# Reading a nanobody interface: the gamma-butyrobetaine hydroxylase-like N-terminal domain

The surface this nanobody covers is built mostly from β-strands, with adjoining loops and a tryptophan from a helix. It belongs to a gamma-butyrobetaine hydroxylase-like N-terminal domain-containing protein, and it presents a mixture of nonpolar side chains, charged groups and accessible backbone.

Target sequence: MSIGNPQPTSLNARTQSRVLEVAFDDGKEFSLPFELLRVSSPSAEVRGHGPGQETLQTGKRDVGIVGIEPVGNYAIKPIFSDQHSSGIFTWDYLYWLGENQAQVWQEYLEKLQAAGFAGETGRDAPMPVKGGGSCGTKH

Starting nanobody (VHH) sequence: QLQLVESGGGLVQAGGSLRLSCTASGSVKRMGWFRQGPGKEREFVASIIWSFGLAYYVDSVKGRFTISRDNAKNTLYLQMNSLKSEDTAVYYCAAADSFLLDDWDHWGKGTRVTVSS

Computed backbone of the complex, before any changes:
Amino acid sequence: MSIGNPQPTSLNARTQSRVLEVAFDDGKEFSLPFELLRVSSPSAEVRGHGPGQETLQTGKRDVGIVGIEPVGNYAIKPIFSDQHSSGIFTWDYLYWLGENQAQVWQEYLEKLQAAGFAGETGRDAPMPVKGGGSCGTKH
Amino acid sequence: QLQLVESGGGLVQAGGSLRLSCTASGSVKRMGWFRQGPGKEREFVASIIWSFGLAYYVDSVKGRFTISRDNAKNTLYLQMNSLKSEDTAVYYCAAADSFLLDDWDHWGKGTRVTVSS
Repeated sequence: MSIGNPQPTSLNARTQSRVLEVAFDDGKEFSLPFELLRVSSPSAEVRGHGPGQETLQTGKRDVGIVGIEPVGNYAIKPIFSDQHSSGIFTWDYLYWLGENQAQVWQEYLEKLQAAGFAGETGRDAPMPVKGGGSCGTKH
Repeated sequence: QLQLVESGGGLVQAGGSLRLSCTASGSVKRMGWFRQGPGKEREFVASIIWSFGLAYYVDSVKGRFTISRDNAKNTLYLQMNSLKSEDTAVYYCAAADSFLLDDWDHWGKGTRVTVSS
């Protein structure tokens, strides 16, 4: 337990609106879209195994959270409907995402545009097959 | 087989309070309360992830009901305040073996709550 860092007081996966609601003991309440969480997952699948190895996540508009596993006293591991479950979201990371979600989302949209998607089209494009090397078509 | 034993139901006047208890015979990952009113389908009321003690409530009971647990007694509680006639139902304790949100594997027999006007 980190003394001085905000601690969660409630956690709710709203499946119909596709948001994770998180309240903290400093009075802050955040509503984090499942898609934002999925594309920002702090997992090797998303972040890779070193700098410059990040994988742009596409096709995640309708992803859900179907389960939430506790990790110690400081994190959760969401179980996403696309079978992604390897991201460990600390309370500090969730809080940071809550405070910065507009910027994080804008940066994600810019990455989609740089990869050749217009606005929302990458949110619907299937993930490339691992080792394929290009965005767009799934194998 | 995991056993769930509810208690604490009864007759109470509108505006009153009741505290429901549910004792589990073994370890659980999540527990929660459901209710079934007359002529209605069973509906979710509140749940808790056992290890964290973090709770979630259906909107109709927020601010009136408090779910909690006593880890030493392996017991789940539902404190129900400001009761309304529409809270009349059989209340069921439920438990899950997984962290999947829709999985509820074990059910108690229920305890009846009647709220008179």

Numbering runs sequentially along each chain and follows no antibody scheme. All structures and binding outcomes here come from computation, and none has been measured.

In the starting model, binder residues F99, L100 and L101 lie along the target strand from V66 to P70. Binder F52 sits near target P70 and W91, while binder L54 and Y56 face the target stretch from P8 to N12. Binder D59 forms a salt bridge with target R14.

Each round compares a substitution with the parent, meaning the best design so far.

## Round 1: F99V

Binder F99 rests against target I68, E69 and P70, and its backbone hydrogen-bonds to that of I68. F99V exchanges the ring for a short, branched side chain.

Predicted affinity falls sharply, and the parent stays. The variant cannot be placed reliably on the target, so its contacts are unknown. Valine is probably too small to cover this stretch of strand.

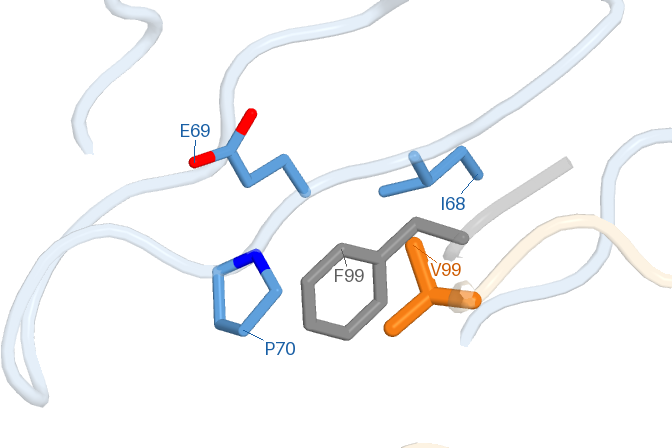
F99V is laid onto the parent's pose, with the old side chain in gray, the new one in orange and target I68, E69 and P70 in blue. Here and below, any dashes link polar atoms that lie close in one sampled model; the discussion ignores those that don't recur across predictions.

## Round 2: F99M

F99M puts a long, flexible, nonpolar side chain where the phenyl ring meets target I68, E69 and P70.

The substitution is computed to be strongly unfavorable and is set aside. No dependable model of the complex emerges. Length and hydrophobicity appear insufficient here, which suggests that the flat, rigid shape of the ring matters.

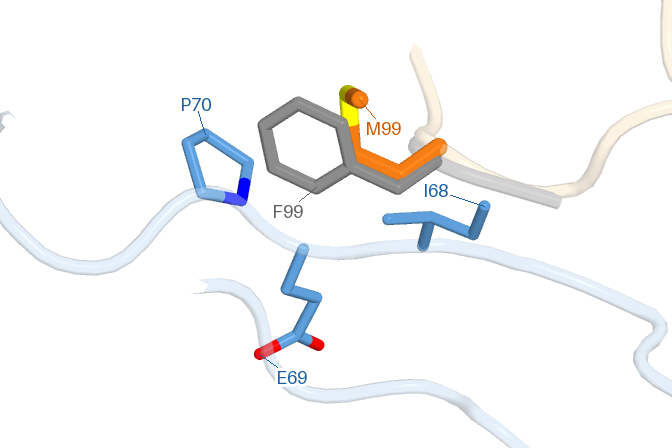
F99M is shown beside target I68, E69 and P70.

## Round 3: F99Y

F99Y adds a hydroxyl to the ring that lies over target I68, E69 and P70.

Predicted affinity rises, and this variant becomes the parent. Y99 keeps the same neighbors and the backbone hydrogen bond to I68. Elsewhere, binder K62 gains a salt bridge with target E21, and binder L101 comes into contact with target G67. The hydroxyl has no evident partner, so the benefit may come from a small adjustment in how the nanobody sits.

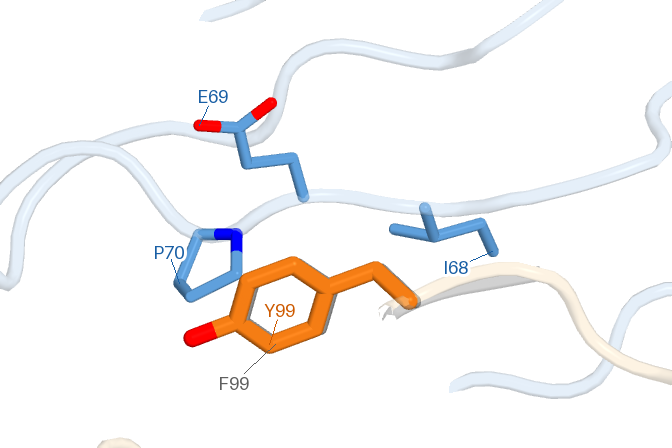
F99Y is shown with target I68, E69 and P70.

## Round 4: L54D

In the new parent, binder L54 touches target P8, T9 and W91. L54D replaces its hydrocarbon tip with a carboxylate.

The result is a large fall in predicted affinity, so leucine is retained. The variant's binding geometry is uncertain. A likely explanation is that a charge beside proline and tryptophan must shed water without gaining a compensating partner.

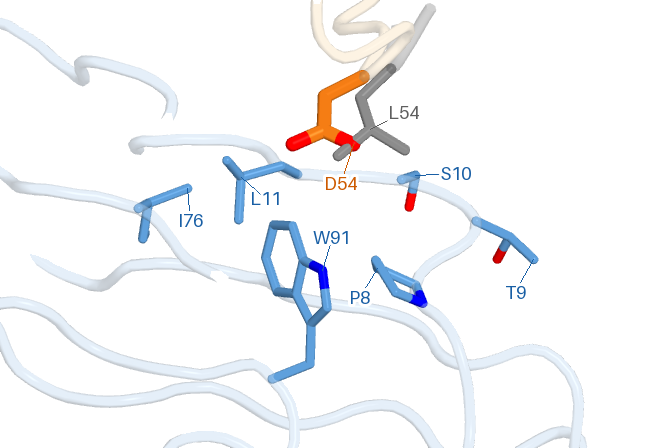
L54D is laid onto the parent's pose among target P8, T9, S10, L11, I76 and W91.

## Round 5: L101V

Binder L101 contacts target V66 and G67 and shares a backbone hydrogen bond with V66. L101V shortens the side chain by one carbon.

This change is computed to be unfavorable, and the parent is unchanged. V101 preserves the hydrogen bond and the contact with V66 but loses G67. The position seems to need more reach than valine offers.

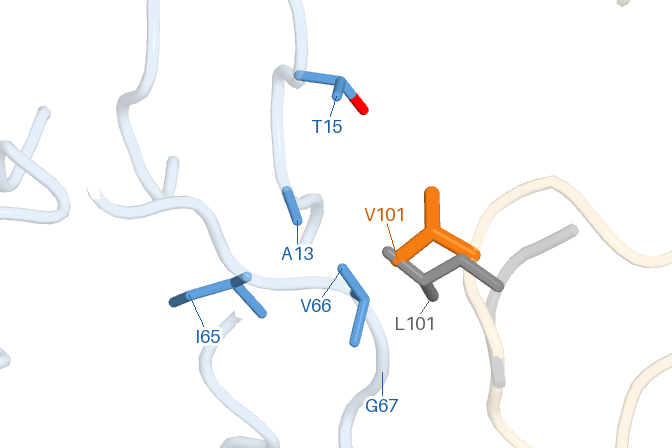
L101V is shown with target A13, T15, I65, V66 and G67.

## Round 6: Y99L

Binder Y99 covers target I68, E69 and P70. Y99L substitutes a bulky aliphatic group for its aromatic ring.

Predicted affinity falls steeply, and tyrosine stays. The prediction settles on no trustworthy arrangement of the two proteins. Together with valine and methionine, leucine suggests that general nonpolar bulk cannot stand in for an aromatic face.

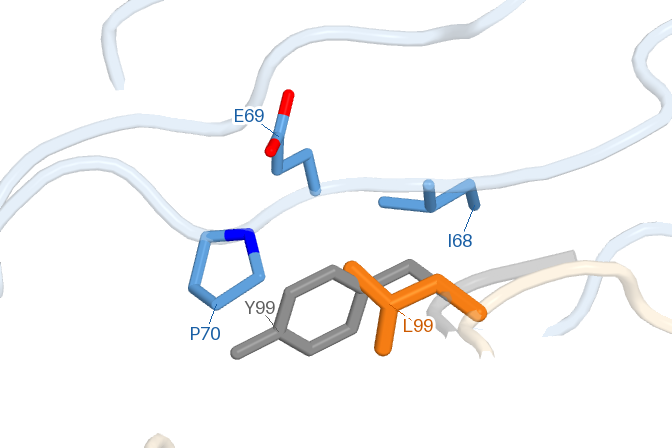
Y99L is shown next to target I68, E69 and P70.

## Round 7: L100D

Binder L100 nestles against target V66 and I79. L100D introduces a shorter, negatively charged side chain.

The substitution is computed to be unfavorable and is not kept. D100 only grazes V66, G67 and I79. Valine and isoleucine side chains offer a carboxylate no hydrogen bonds, so the design probably gives up hydrophobic contact for little in return.

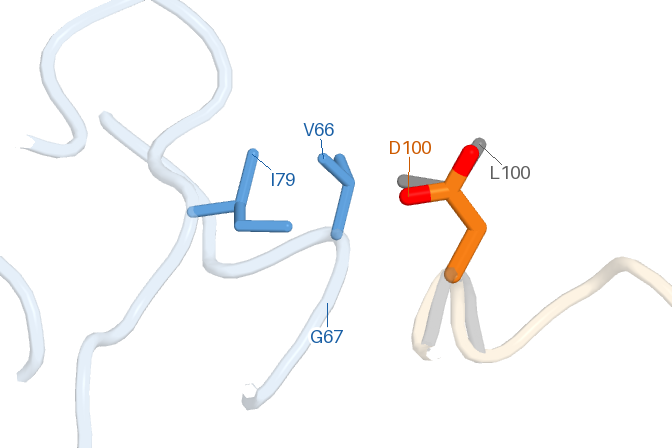
L100D is shown with target V66, G67 and I79.

## Round 8: Y56K

Binder Y56 leans on target N12. Y56K trades the ring for a flexible chain ending in a positive charge.

Predicted affinity falls by a wide margin, leaving the parent in place. The modelled complex is too uncertain to reveal new contacts. Lysine may be costly to bury here, or it may be repelled by target R14 farther along the strand.

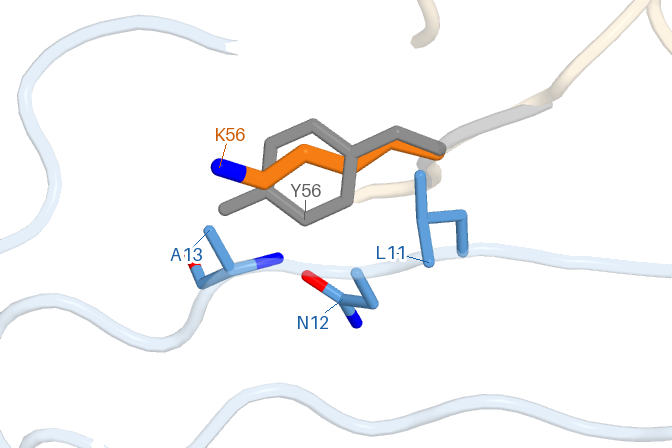
Y56K is laid onto the parent's pose beside target L11, N12 and A13.

## Round 9: L101W

L101W places a large indole where binder L101 meets target V66 and G67.

Predicted affinity is essentially unchanged, and the parent keeps leucine. W101 touches target A13, I65, V66, G67 and I68, retains the backbone pairing with V66 and adds a hydrogen bond to the backbone of I65. These extra contacts do not explain the flat result. Perhaps leucine already supplies the reach that valine lacks, and the cost of accommodating a larger group offsets any further gain.

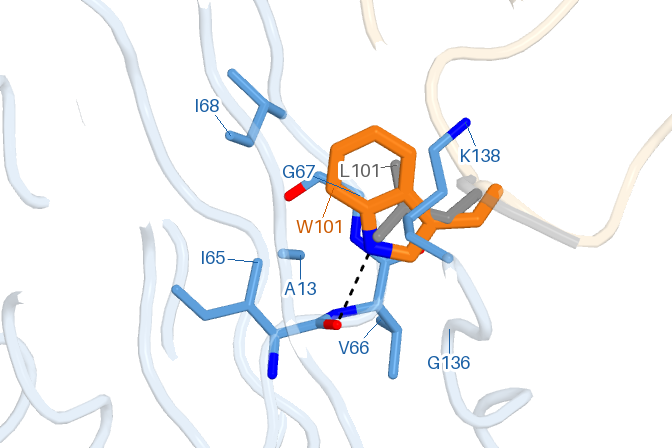
L101W is shown with target residues including A13, I65, V66, G67 and I68.

## Round 10: Y99K

Y99K replaces the ring lying across target I68, E69 and P70 with a long, positively charged side chain.

The change is computed to be highly unfavorable, and Y99 remains. No credible binding geometry is obtained. Although lysine could in principle pair with E69, that possibility apparently does not make up for losing the ring.

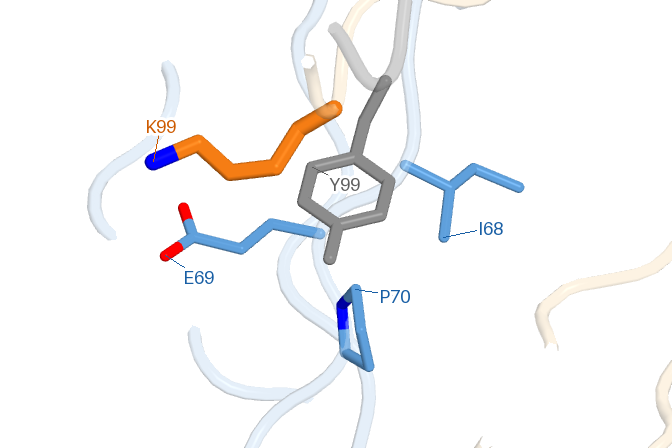
Y99K is shown alongside target I68, E69 and P70.

## Round 11: L100F

Binder L100 sits against target V66 and I79. L100F makes this side chain larger and aromatic.

Predicted affinity holds about level, so leucine is carried forward. F100 touches the same target residues. Read alongside L100D, this suggests that the patch needs nonpolar cover but is tolerant about its shape.

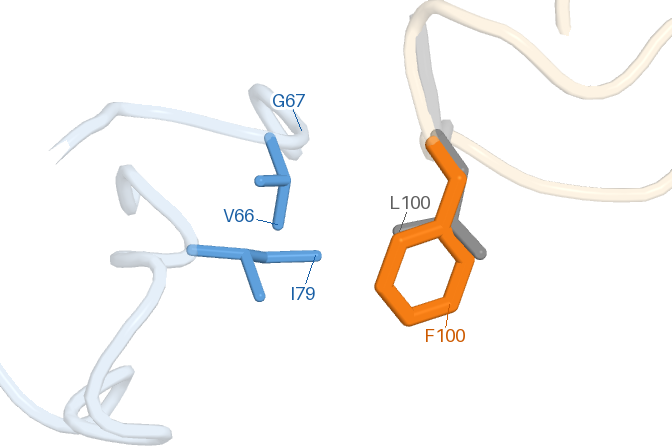
L100F is shown with target V66, G67 and I79.

## Round 12: Y56M

Y56M exchanges the binder tyrosine that touches target N12 for a flexible, uncharged thioether.

The substitution is computed to be favorable and joins F99Y in the parent. M56 contacts target L11 in place of N12. A nonpolar chain plausibly suits that leucine, which would also help explain why the similarly flexible but charged lysine fares so differently.

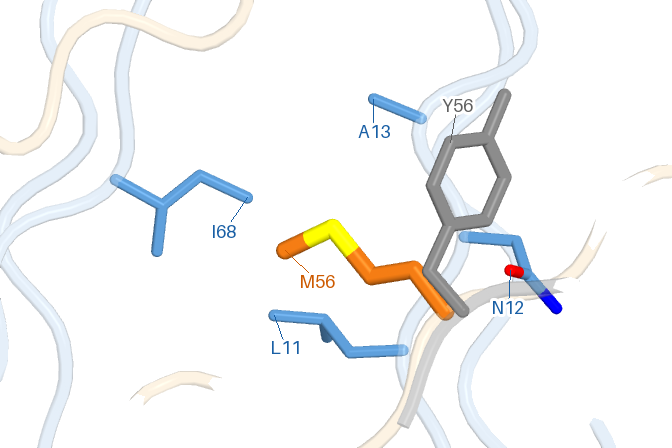
Y56M is shown with target L11, N12, A13 and I68.

## Round 13: L54I

Binder L54 now contacts target P8, T9, S10, L11 and W91. L54I keeps the side chain's size and moves its branch point closer to the backbone.

Predicted affinity rises, making this variant the parent. I54 lies against P8, S10, L11 and W91, and neighboring binder A55 gains a backbone hydrogen bond with target T9. β-branched residues favor extended conformations, so isoleucine may help align the two backbones while preserving the nonpolar contact that aspartate cannot provide.

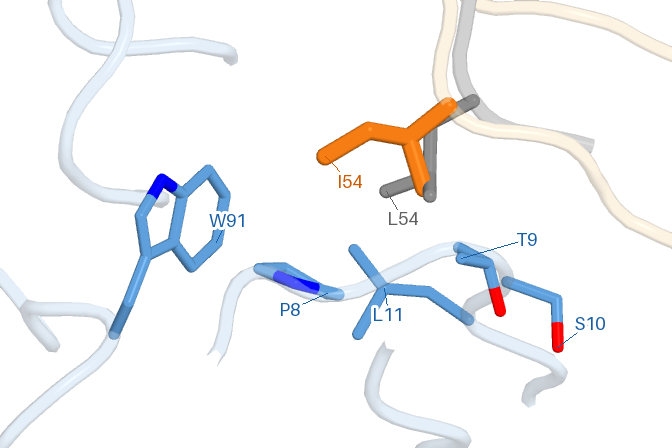
L54I is shown among target P8, T9, S10, L11 and W91.

## Round 14: F52Y

Binder F52 fits against target P70, I76 and W91. F52Y adds a hydroxyl at the tip of its ring.

Predicted affinity falls sharply, and phenylalanine is retained. Y52 touches target P70, G72, N73 and W91 and hydrogen-bonds to the backbone of V71, G72 and A75. However, the I76 contact disappears, as does the bond between binder A55 and target T9. Satisfying the hydroxyl may pull the ring toward the target loop and disturb the nearby backbone pairing. The same chemical change thus has opposite predicted effects at binder positions 52 and 99.

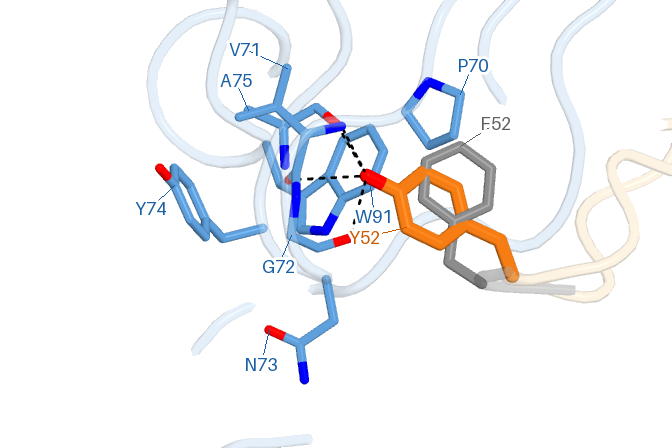
F52Y is shown with target P70, V71, G72, N73, Y74, A75 and W91.

## Round 15: F52I

F52I puts a branched aliphatic side chain where the binder's ring meets target P70, I76 and W91.

The change is computed to be roughly neutral, and the parent stands. I52 keeps P70 and W91 and touches target N73 instead of I76. Aromaticity seems dispensable here, provided the side chain remains nonpolar.

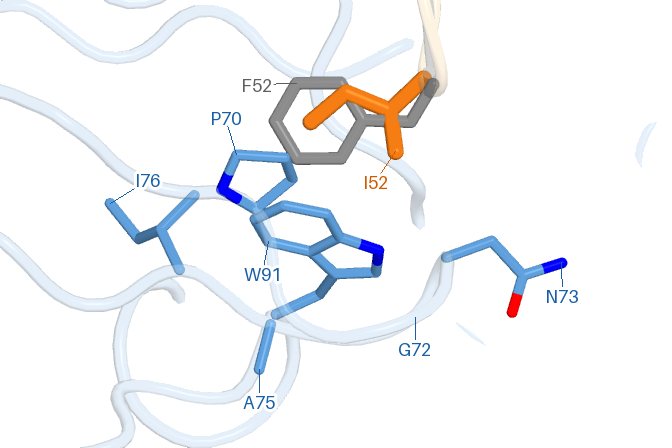
F52I is shown with target P70, G72, N73, A75, I76 and W91.

## What the target wants from a binder

The best design overall carries L54I/Y56M/F99Y, and its predicted affinity is far above that of the start.

Final sequence: QLQLVESGGGLVQAGGSLRLSCTASGSVKRMGWFRQGPGKEREFVASIIWSFGIAMYVDSVKGRFTISRDNAKNTLYLQMNSLKSEDTAVYYCAAADSYLLDDWDHWGKGTRVTVSS

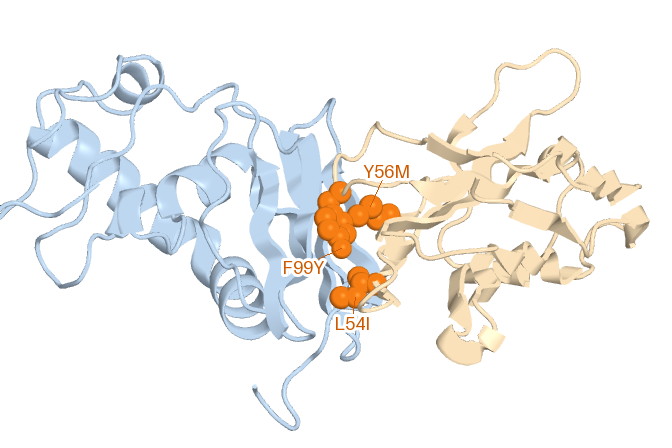
The final complex is shown with the target in pale blue, the binder in pale orange and the side chains that differ from the start as orange spheres.

This confidently modelled interface rests on backbone pairing with two target strands. Binder A55 hydrogen-bonds to target T9 and L11, while binder Y99 and L101 pair with target I68 and V66, respectively. Binder I49 adds contact with target I68 and P70, and binder Y57 engages target S10, N12 and R14. Salt bridges join binder D59 to target R14 and binder K62 to target E21.

The predictions favor an aromatic ring at binder position 99, with tyrosine ahead of phenylalanine. They favor nonpolar side chains at the other positions tested: isoleucine at 54, methionine at 56, phenylalanine or isoleucine at 52, leucine or phenylalanine at 100, and leucine or tryptophan at 101.

They argue against removing the ring at 99, shortening 101 to valine, adding a hydroxyl at 52, and placing aspartate at 54 or 100 or lysine at 56. Extra contacts alone do not ensure a predicted gain on this surface. The favored side chains cover its nonpolar patches while leaving the backbone pairing intact.